The site on this gamma-glutamylcyclotransferase family protein from Pseudodesulfovibrio posed a mixed chemical problem: a binder had to cover phenylalanine and leucine side chains while accommodating the acidic and basic groups around them.

Target sequence: MRKTSIRRGQRGVDVPQTRRSGGGGRQGGRHLVFVYGTLKRGFSNHFFLGRACFVGCGQTVERFALYVDEYPGVYPGEPVSRVQGEVYAVNEAMLARLDALEDHPTLYRREEVEVALDDGLVVKAWIYFYPHRGGRLVEGGEFRP

Starting minibinder, 88 residues: MNAREVREQFESVARVFRRAERGEGDPESRRRAREIYREAQEIYEQFERELERDGSVSEDVAWEVAIRLTKLERELARVIREARRRQQ

Backbone model:
Amino acid sequence: MRKTSIRRGQRGVDVPQTRRSGGGGRQGGRHLVFVYGTLKRGFSNHFFLGRACFVGCGQTVERFALYVDEYPGVYPGEPVSRVQGEVYAVNEAMLARLDALEDHPTLYRREEVEVALDDGLVVKAWIYFYPHRGGRLVEGGEFRP
Amino acid sequence: MNAREVREQFESVARVFRRAERGEGDPESRRRAREIYREAQEIYEQFERELERDGSVSEDVAWEVAIRLTKLERELARVIREARRRQQ
């Protein structure tokens, strides 16, 4: 695990890029968050991601169950489909805001999962699981408008 | 996070509430929905008063208000969902 050491060289040798929390997380780096519901681009809560850097589209490596009642929730205990979504890089402050938005850990529980990005890269990213089934099962794993 | 986005979130809560009013929910569920909406109104009205008084609001305040409104919207949606289950 690494949090890229941008401190390796402000003066000569530089770290090529900031570290990702999933691949080498440390305080002061960035976290990758996989969003599958209303935080996705074009959905009602996307504005909460504000200045977060879009990393890419992808799907979970492991299969889960996406249920949709009034809101979408990924239930981790039922392997139905790879969940389709988007990965964003957020700093510690934004992660705390997302935790507050999702009422973690009381309502949604944040855990790390592997996400296969459309470009072929596999990354670790936080996902907000919902611990209950409820509503319509989306067998394809993609929350749509 | 800015004032327009907070207003849009309040308007979203209002739309969910109007759906609850048009539904066939039991009296208790309708009363609960009105309580939730009243709380959202109070939060948003306070936000507007602060914006008018100060000419601006900090990003942190806008974030906090938007999160609170979003949580109330979720609670409102849950009340509607549970009312439907009780009628089956």

All complexes were modelled, so structures and binding outcomes alike were predictions, not measurements. The binder's third helix ran across target F48 and L101 toward the loop bearing D69, E70 and Y71, while its N-terminus and first helix lay beside target F47. Each variant was made from and compared with the baseline, the best design so far.

## Variant 1: T70V

T70V was predicted to be harmful and was dropped. In helix 3, valine met target F48 and L101 just as threonine had. The swap replaced a hydroxyl with a methyl, but the contacts did not explain the penalty.

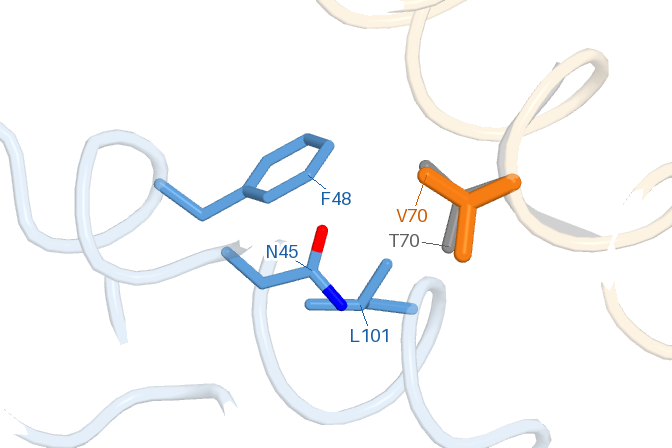
T70V beside target N45, F48 and L101, with the old side chain gray, the new one orange and target residues blue. Only one of the repeated predictions is pictured each time, with dashes for its possible hydrogen bonds; the description keeps to bonds found in a majority of the models.

## Variant 2: W63K

W63K underperformed badly in silico. The helix 3 tryptophan had rested against target F48, M94 and R97, and with lysine the binder could not be placed reliably. Losing a broad ring and bringing positive charge near target R97 were both plausible causes.

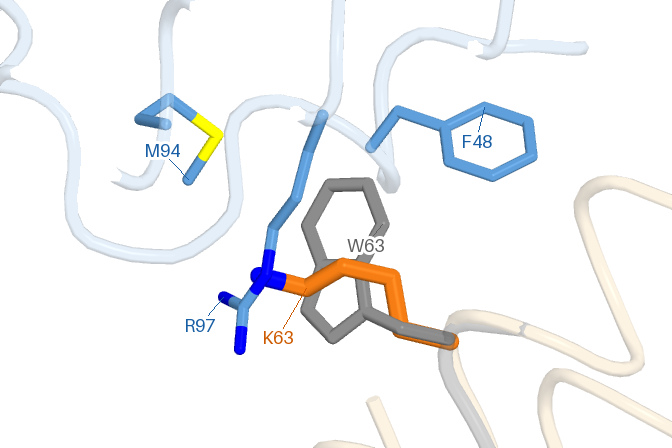
W63K laid onto the earlier design's pose, with target F48, M94 and R97.

## Variant 3: Q9K

Q9K was expected to enhance affinity and entered the baseline. Glutamine in helix 1 had only grazed target N45 and F47. Lysine hydrogen-bonded to the former and lay against the latter, suggesting that its longer chain put both its amine and its methylenes to use.

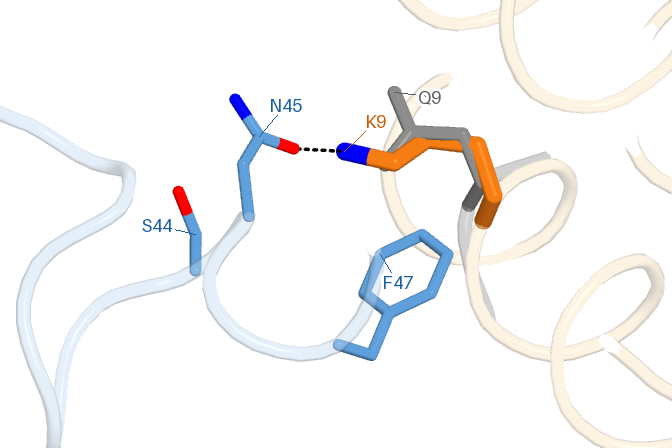
Q9K with target S44, N45 and F47.

## Variant 4: M1N

With M1N the modelled interface deteriorated, so methionine stayed. It had covered target F47 and F48 from the N-terminus, whereas polar asparagine found no lasting partner. Binder K71 also left target L101, and binder R85 lost its salt bridge to target D69.

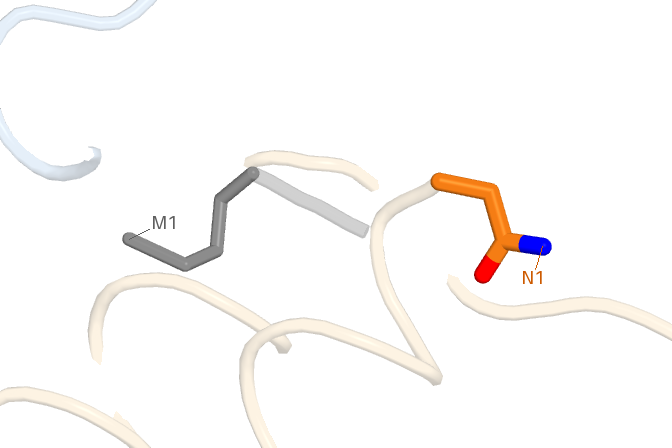
M1N, with the old binder laid onto the new pose and no target residue close enough to draw.

## Variant 5: N2A

N2A was predicted to be harmless but was not adopted. Neither side chain engaged the target consistently from the start of helix 1, so there was apparently little to lose.

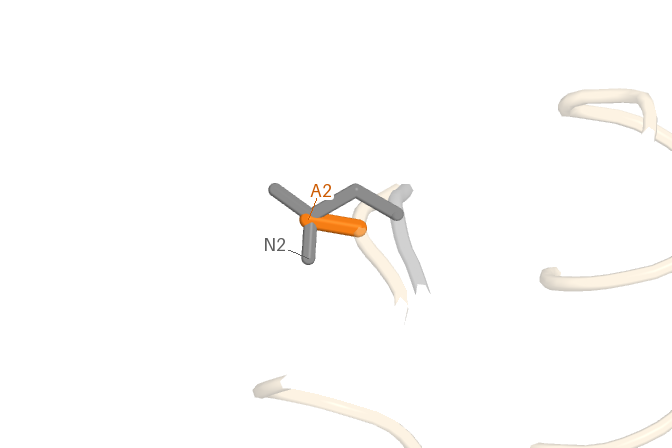
N2A, with no target residue close enough to draw.

## Variant 6: E5I and K9R

Together, E5I and K9R were expected to reduce affinity sharply. Isoleucine kept position 5 against target F47, but arginine merely brushed target S44 and N45, giving up lysine's hydrogen bond and packing. Binder M1 also left both target phenylalanines, and binder T70 left F48. The bulkier guanidinium may have fitted poorly, though neither swap was tested alone.

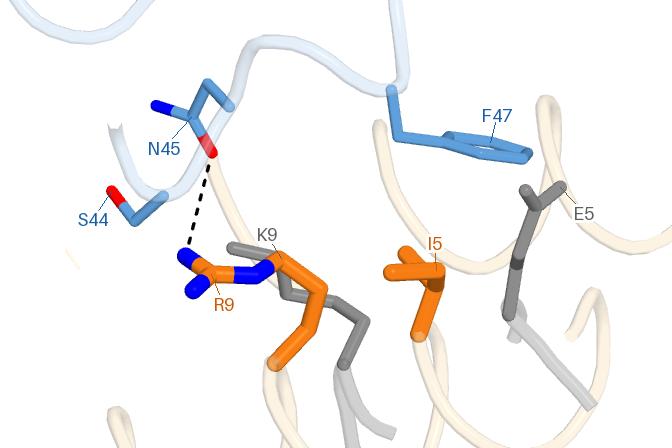
K9R and E5I with target S44, N45 and F47.

## Variant 7: W63Q and R81K

The pair W63Q and R81K underperformed in silico. Glutamine hydrogen-bonded to target R97 but abandoned F48 and M94. Further along helix 3, lysine preserved arginine's contacts with target D69 and E70, although binder R85 lost its salt bridge. The missing aromatic surface seemed the likelier cause.

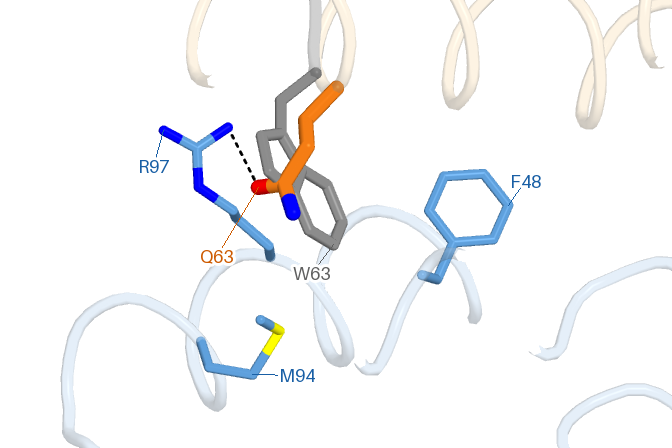
W63Q with target F48, M94 and R97.

## Variant 8: M1F, I67Y and R81H

M1F, I67Y and R81H left predicted affinity about level and were not kept. F1 retained target F47 and Y67 retained target A100 and L101, but both lost F48. Histidine gave up the salt bridge to target D69. Gains elsewhere, including a hydrogen bond from binder W63 to the target F48 backbone, may have offset these and other losses.

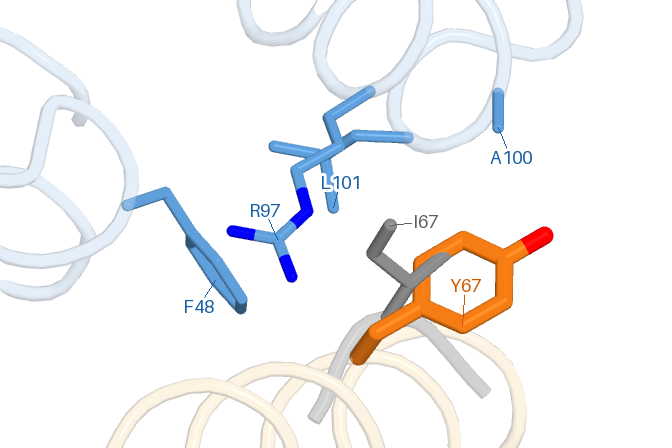
I67Y with target F48, R97, A100 and L101.

## Variant 9: W63Y

W63Y was predicted to be helpful and was carried forward. Tyrosine preserved the packing against target F48, M94 and R97 and added a hydrogen bond to the F48 backbone. A ring tipped with a hydroxyl appeared to suit this meeting of nonpolar side chains and accessible backbone.

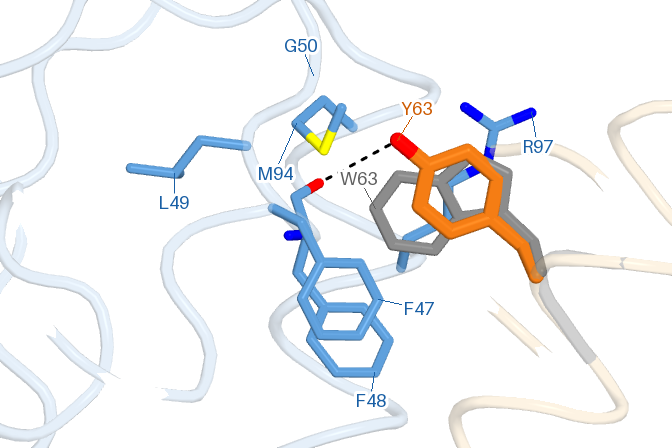
W63Y with target F47, F48, L49, G50, M94 and R97.

## Variant 10: M1W and A66I

After M1W and A66I, the modelled interface deteriorated. Isoleucine in helix 3 reached target F47 as well as F48, but tryptophan held only F47. Binder K9 came off target F47, T70 off target F48, and R85 off target D69. The added bulk may have displaced neighbours around the phenylalanines.

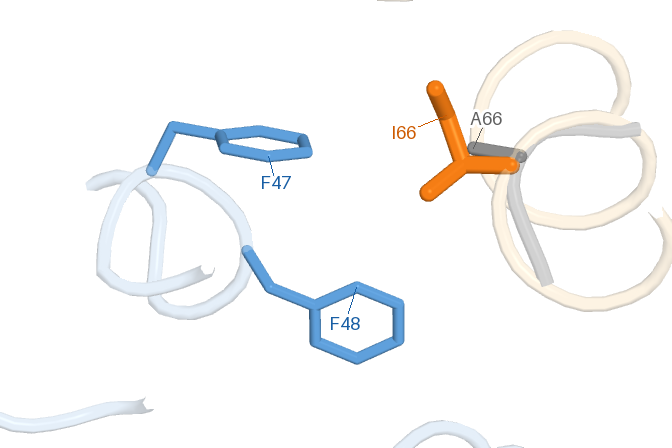
A66I with target F47 and F48.

## Variant 11: K9Q, R74F and R85K

K9Q, R74F and R85K were predicted to be very harmful. Glutamine reversed the earlier gain at position 9. In helix 3, phenylalanine still lay against target Y71 but could not reproduce arginine's salt bridge to target E102 or its hydrogen bond to the L101 backbone. K85 lost hold of target D69. Each swap removed polar contacts, so blame could not be apportioned.

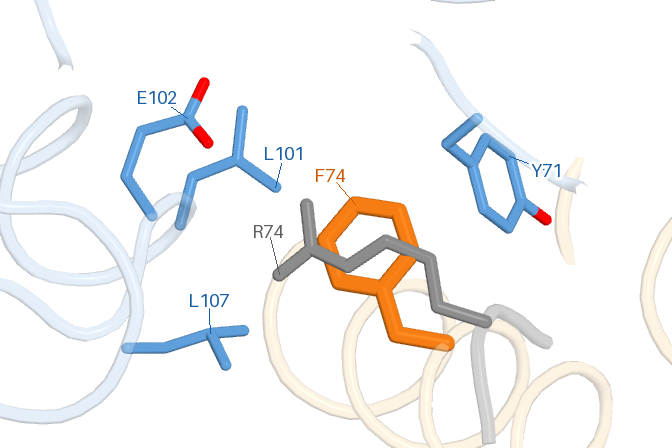
R74F with target Y71, L101, E102 and L107.

## Variant 12: M1N, A66G and A77V

M1N, A66G and A77V outperformed the baseline in silico, and all were kept. Asparagine released the target phenylalanines and glycine scarcely reached F48, while valine offered more nonpolar surface to alanine's partners, target E70 and Y71.

Binder K9 shifted from target F47 to F48 and bonded to the S44 backbone, and binder A62 met target F47. Binder Y63 lost its backbone hydrogen bond, and T70 its contact with target F48. Since M1N alone had been unfavorable, the benefit probably depended on its companion swaps.

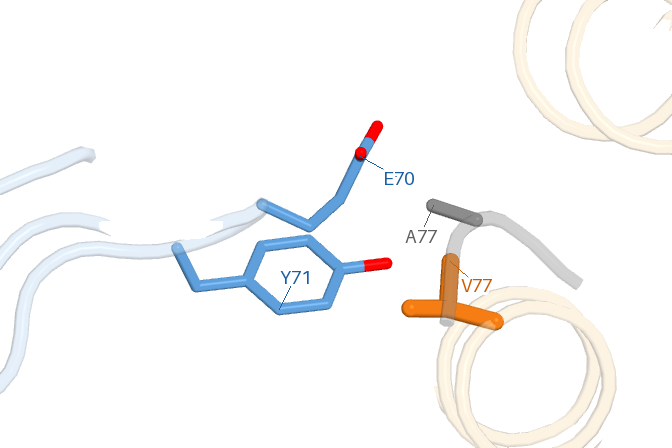
A77V with target E70 and Y71.

## Variant 13: E5V and E59D

E5V with E59D was predicted to be harmless, and the baseline stood. Valine maintained contact with target F47. The shorter aspartate in helix 3 lost the salt bridge to target R51, and binder K9 lost its bond to target S44, suggesting that neither link was essential here.

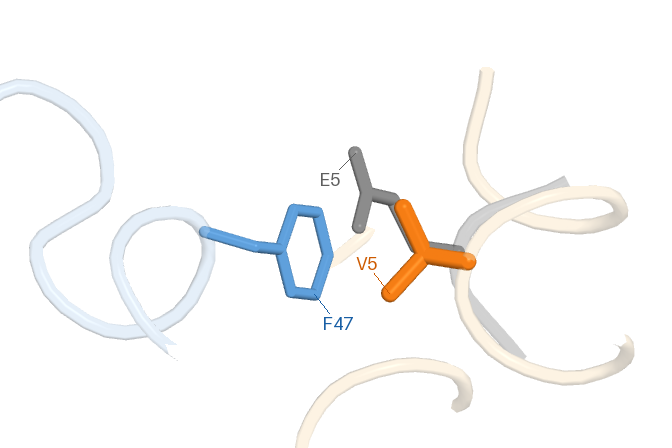
E5V with target F47.

## Variant 14: E5F and T70V

With E5F and T70V the modelled interface improved, giving a new baseline. Phenylalanine extended position 5 from target F47 onto F48. Valine touched target F48 as well as L101, while binder K9 withdrew from F48. T70V alone had hurt earlier, so the gain may have come from the new ring or from valine's altered surroundings.

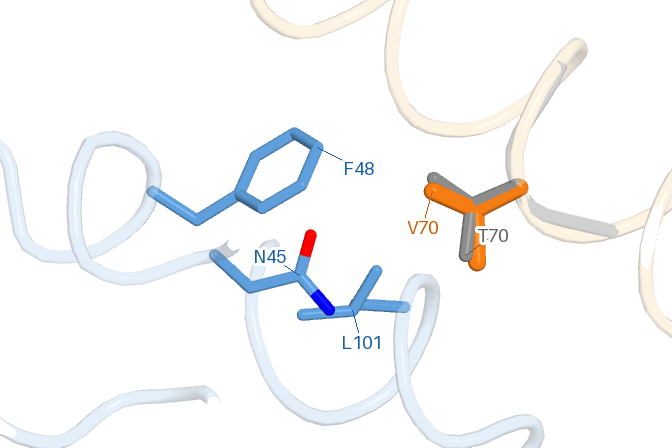
T70V with target N45, F48 and L101.

## Variant 15: K9Y and Y63D

K9Y and Y63D were expected to reduce affinity greatly. Y9 kept lysine's hydrogen bonds and reached target F48. D63 formed salt bridges with target R51 and R97 but gave up F47 and F48, and binder F5 also lost target F48. Even with others gained elsewhere, the ion pairs apparently could not replace aromatic packing.

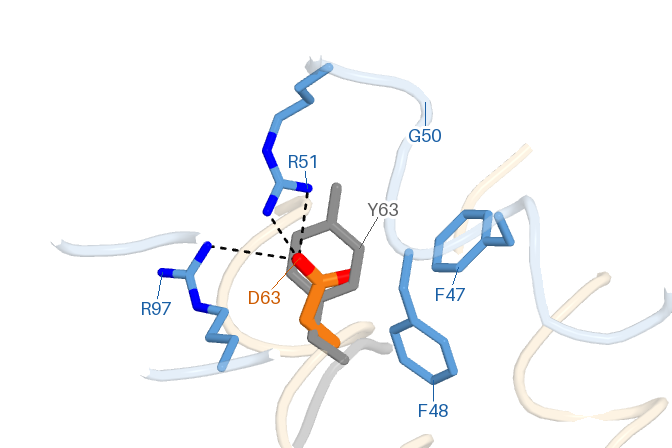
Y63D with target F47, F48, G50, R51 and R97.

## Variant 16: E50V

E50V performed much like the baseline in silico and was set aside. This helix 2 position had no persistent contact with the target as either glutamate or valine.

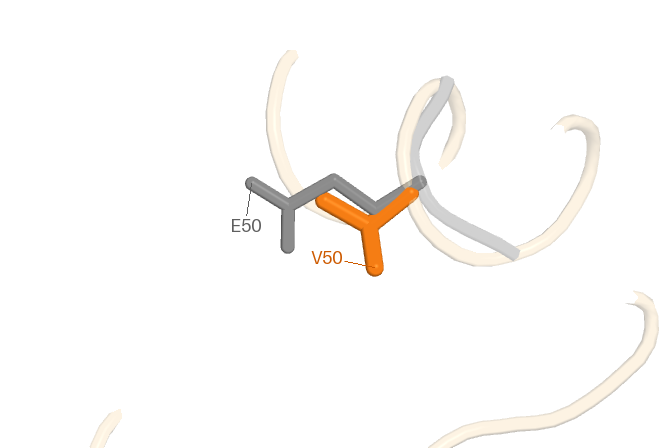
E50V, with no target residue close enough to draw.

## Variant 17: I67G

I67G made the modelled interface deteriorate severely. Isoleucine had sat against target F48, A100 and L101, whereas glycine only skimmed F48 and L101. Removing the side chain probably left a central cavity and may have loosened helix 3. A regained salt bridge from binder D60 to target R97 did not compensate.

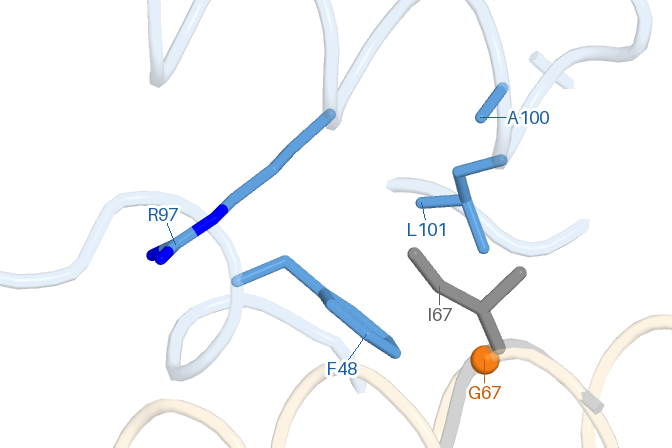
I67G with target F48, R97, A100 and L101.

## Variant 18: F5Y, A62V and Y63H

F5Y, A62V and Y63H underperformed by a wide margin in silico. Y5 lost target F48, and V62 made less contact with target F47 than alanine had. Histidine kept tyrosine's partners and added hydrogen bonds to target R97 and the F47 backbone. Poorer nonpolar coverage may have outweighed those bonds, but no swap was isolated.

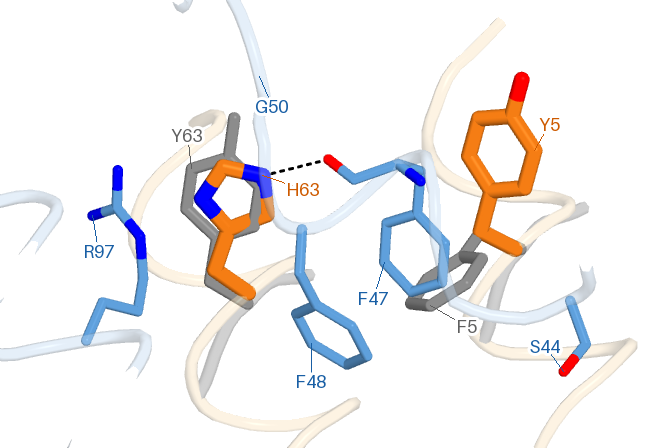
Y63H and F5Y with target S44, F47, F48, G50 and R97.

## Variant 19: V77Y

V77Y was expected to leave affinity about unchanged and was not retained. Tyrosine rested on target E70 and Y71 as valine had. Binder R81 switched its salt bridge from target D69 to E70, which lost binder R19 as a partner.

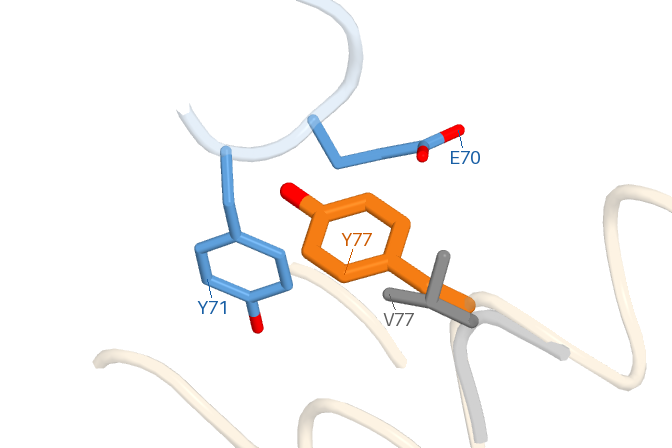
V77Y with target E70 and Y71.

## What the predictions favored

The best design was variant 14, predicted to be far better than the start. It carried M1N, E5F, Q9K, W63Y, A66G, T70V and A77V.

Final sequence: NNARFVREKFESVARVFRRAERGEGDPESRRRAREIYREAQEIYEQFERELERDGSVSEDVAYEVGIRLVKLERELVRVIREARRRQQ

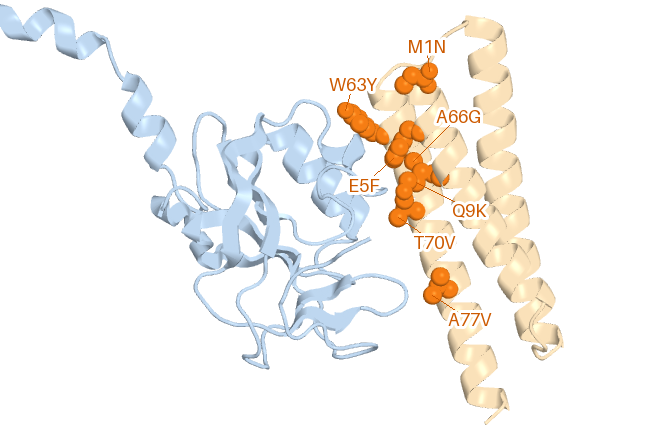
The final complex, with the target pale blue, the binder pale orange and side chains that differ from the start as orange spheres.

The predictions favored close nonpolar coverage of target F47, F48 and L101. The clearest evidence was for a large aromatic at binder position 63, preferably tyrosine, and a substantial hydrophobic side chain such as isoleucine at 67. Binder F5 and V70 completed this cover but were supported only as a pair, just as N1, G66 and V77 were only as a group.

Around that core, the models favored lysine at binder position 9, reaching target S44 and N45. Binder R74, bonded to target E102 and the L101 backbone, looked worth preserving, though it was never changed alone. Outlying salt bridges from binder positions 59 and 81 seemed more negotiable.

The predictions argued against hollowing out position 67, placing charged or smaller polar residues at 63, enlarging 1 and 66 together, or trading packing on the target phenylalanines for extra polar contacts.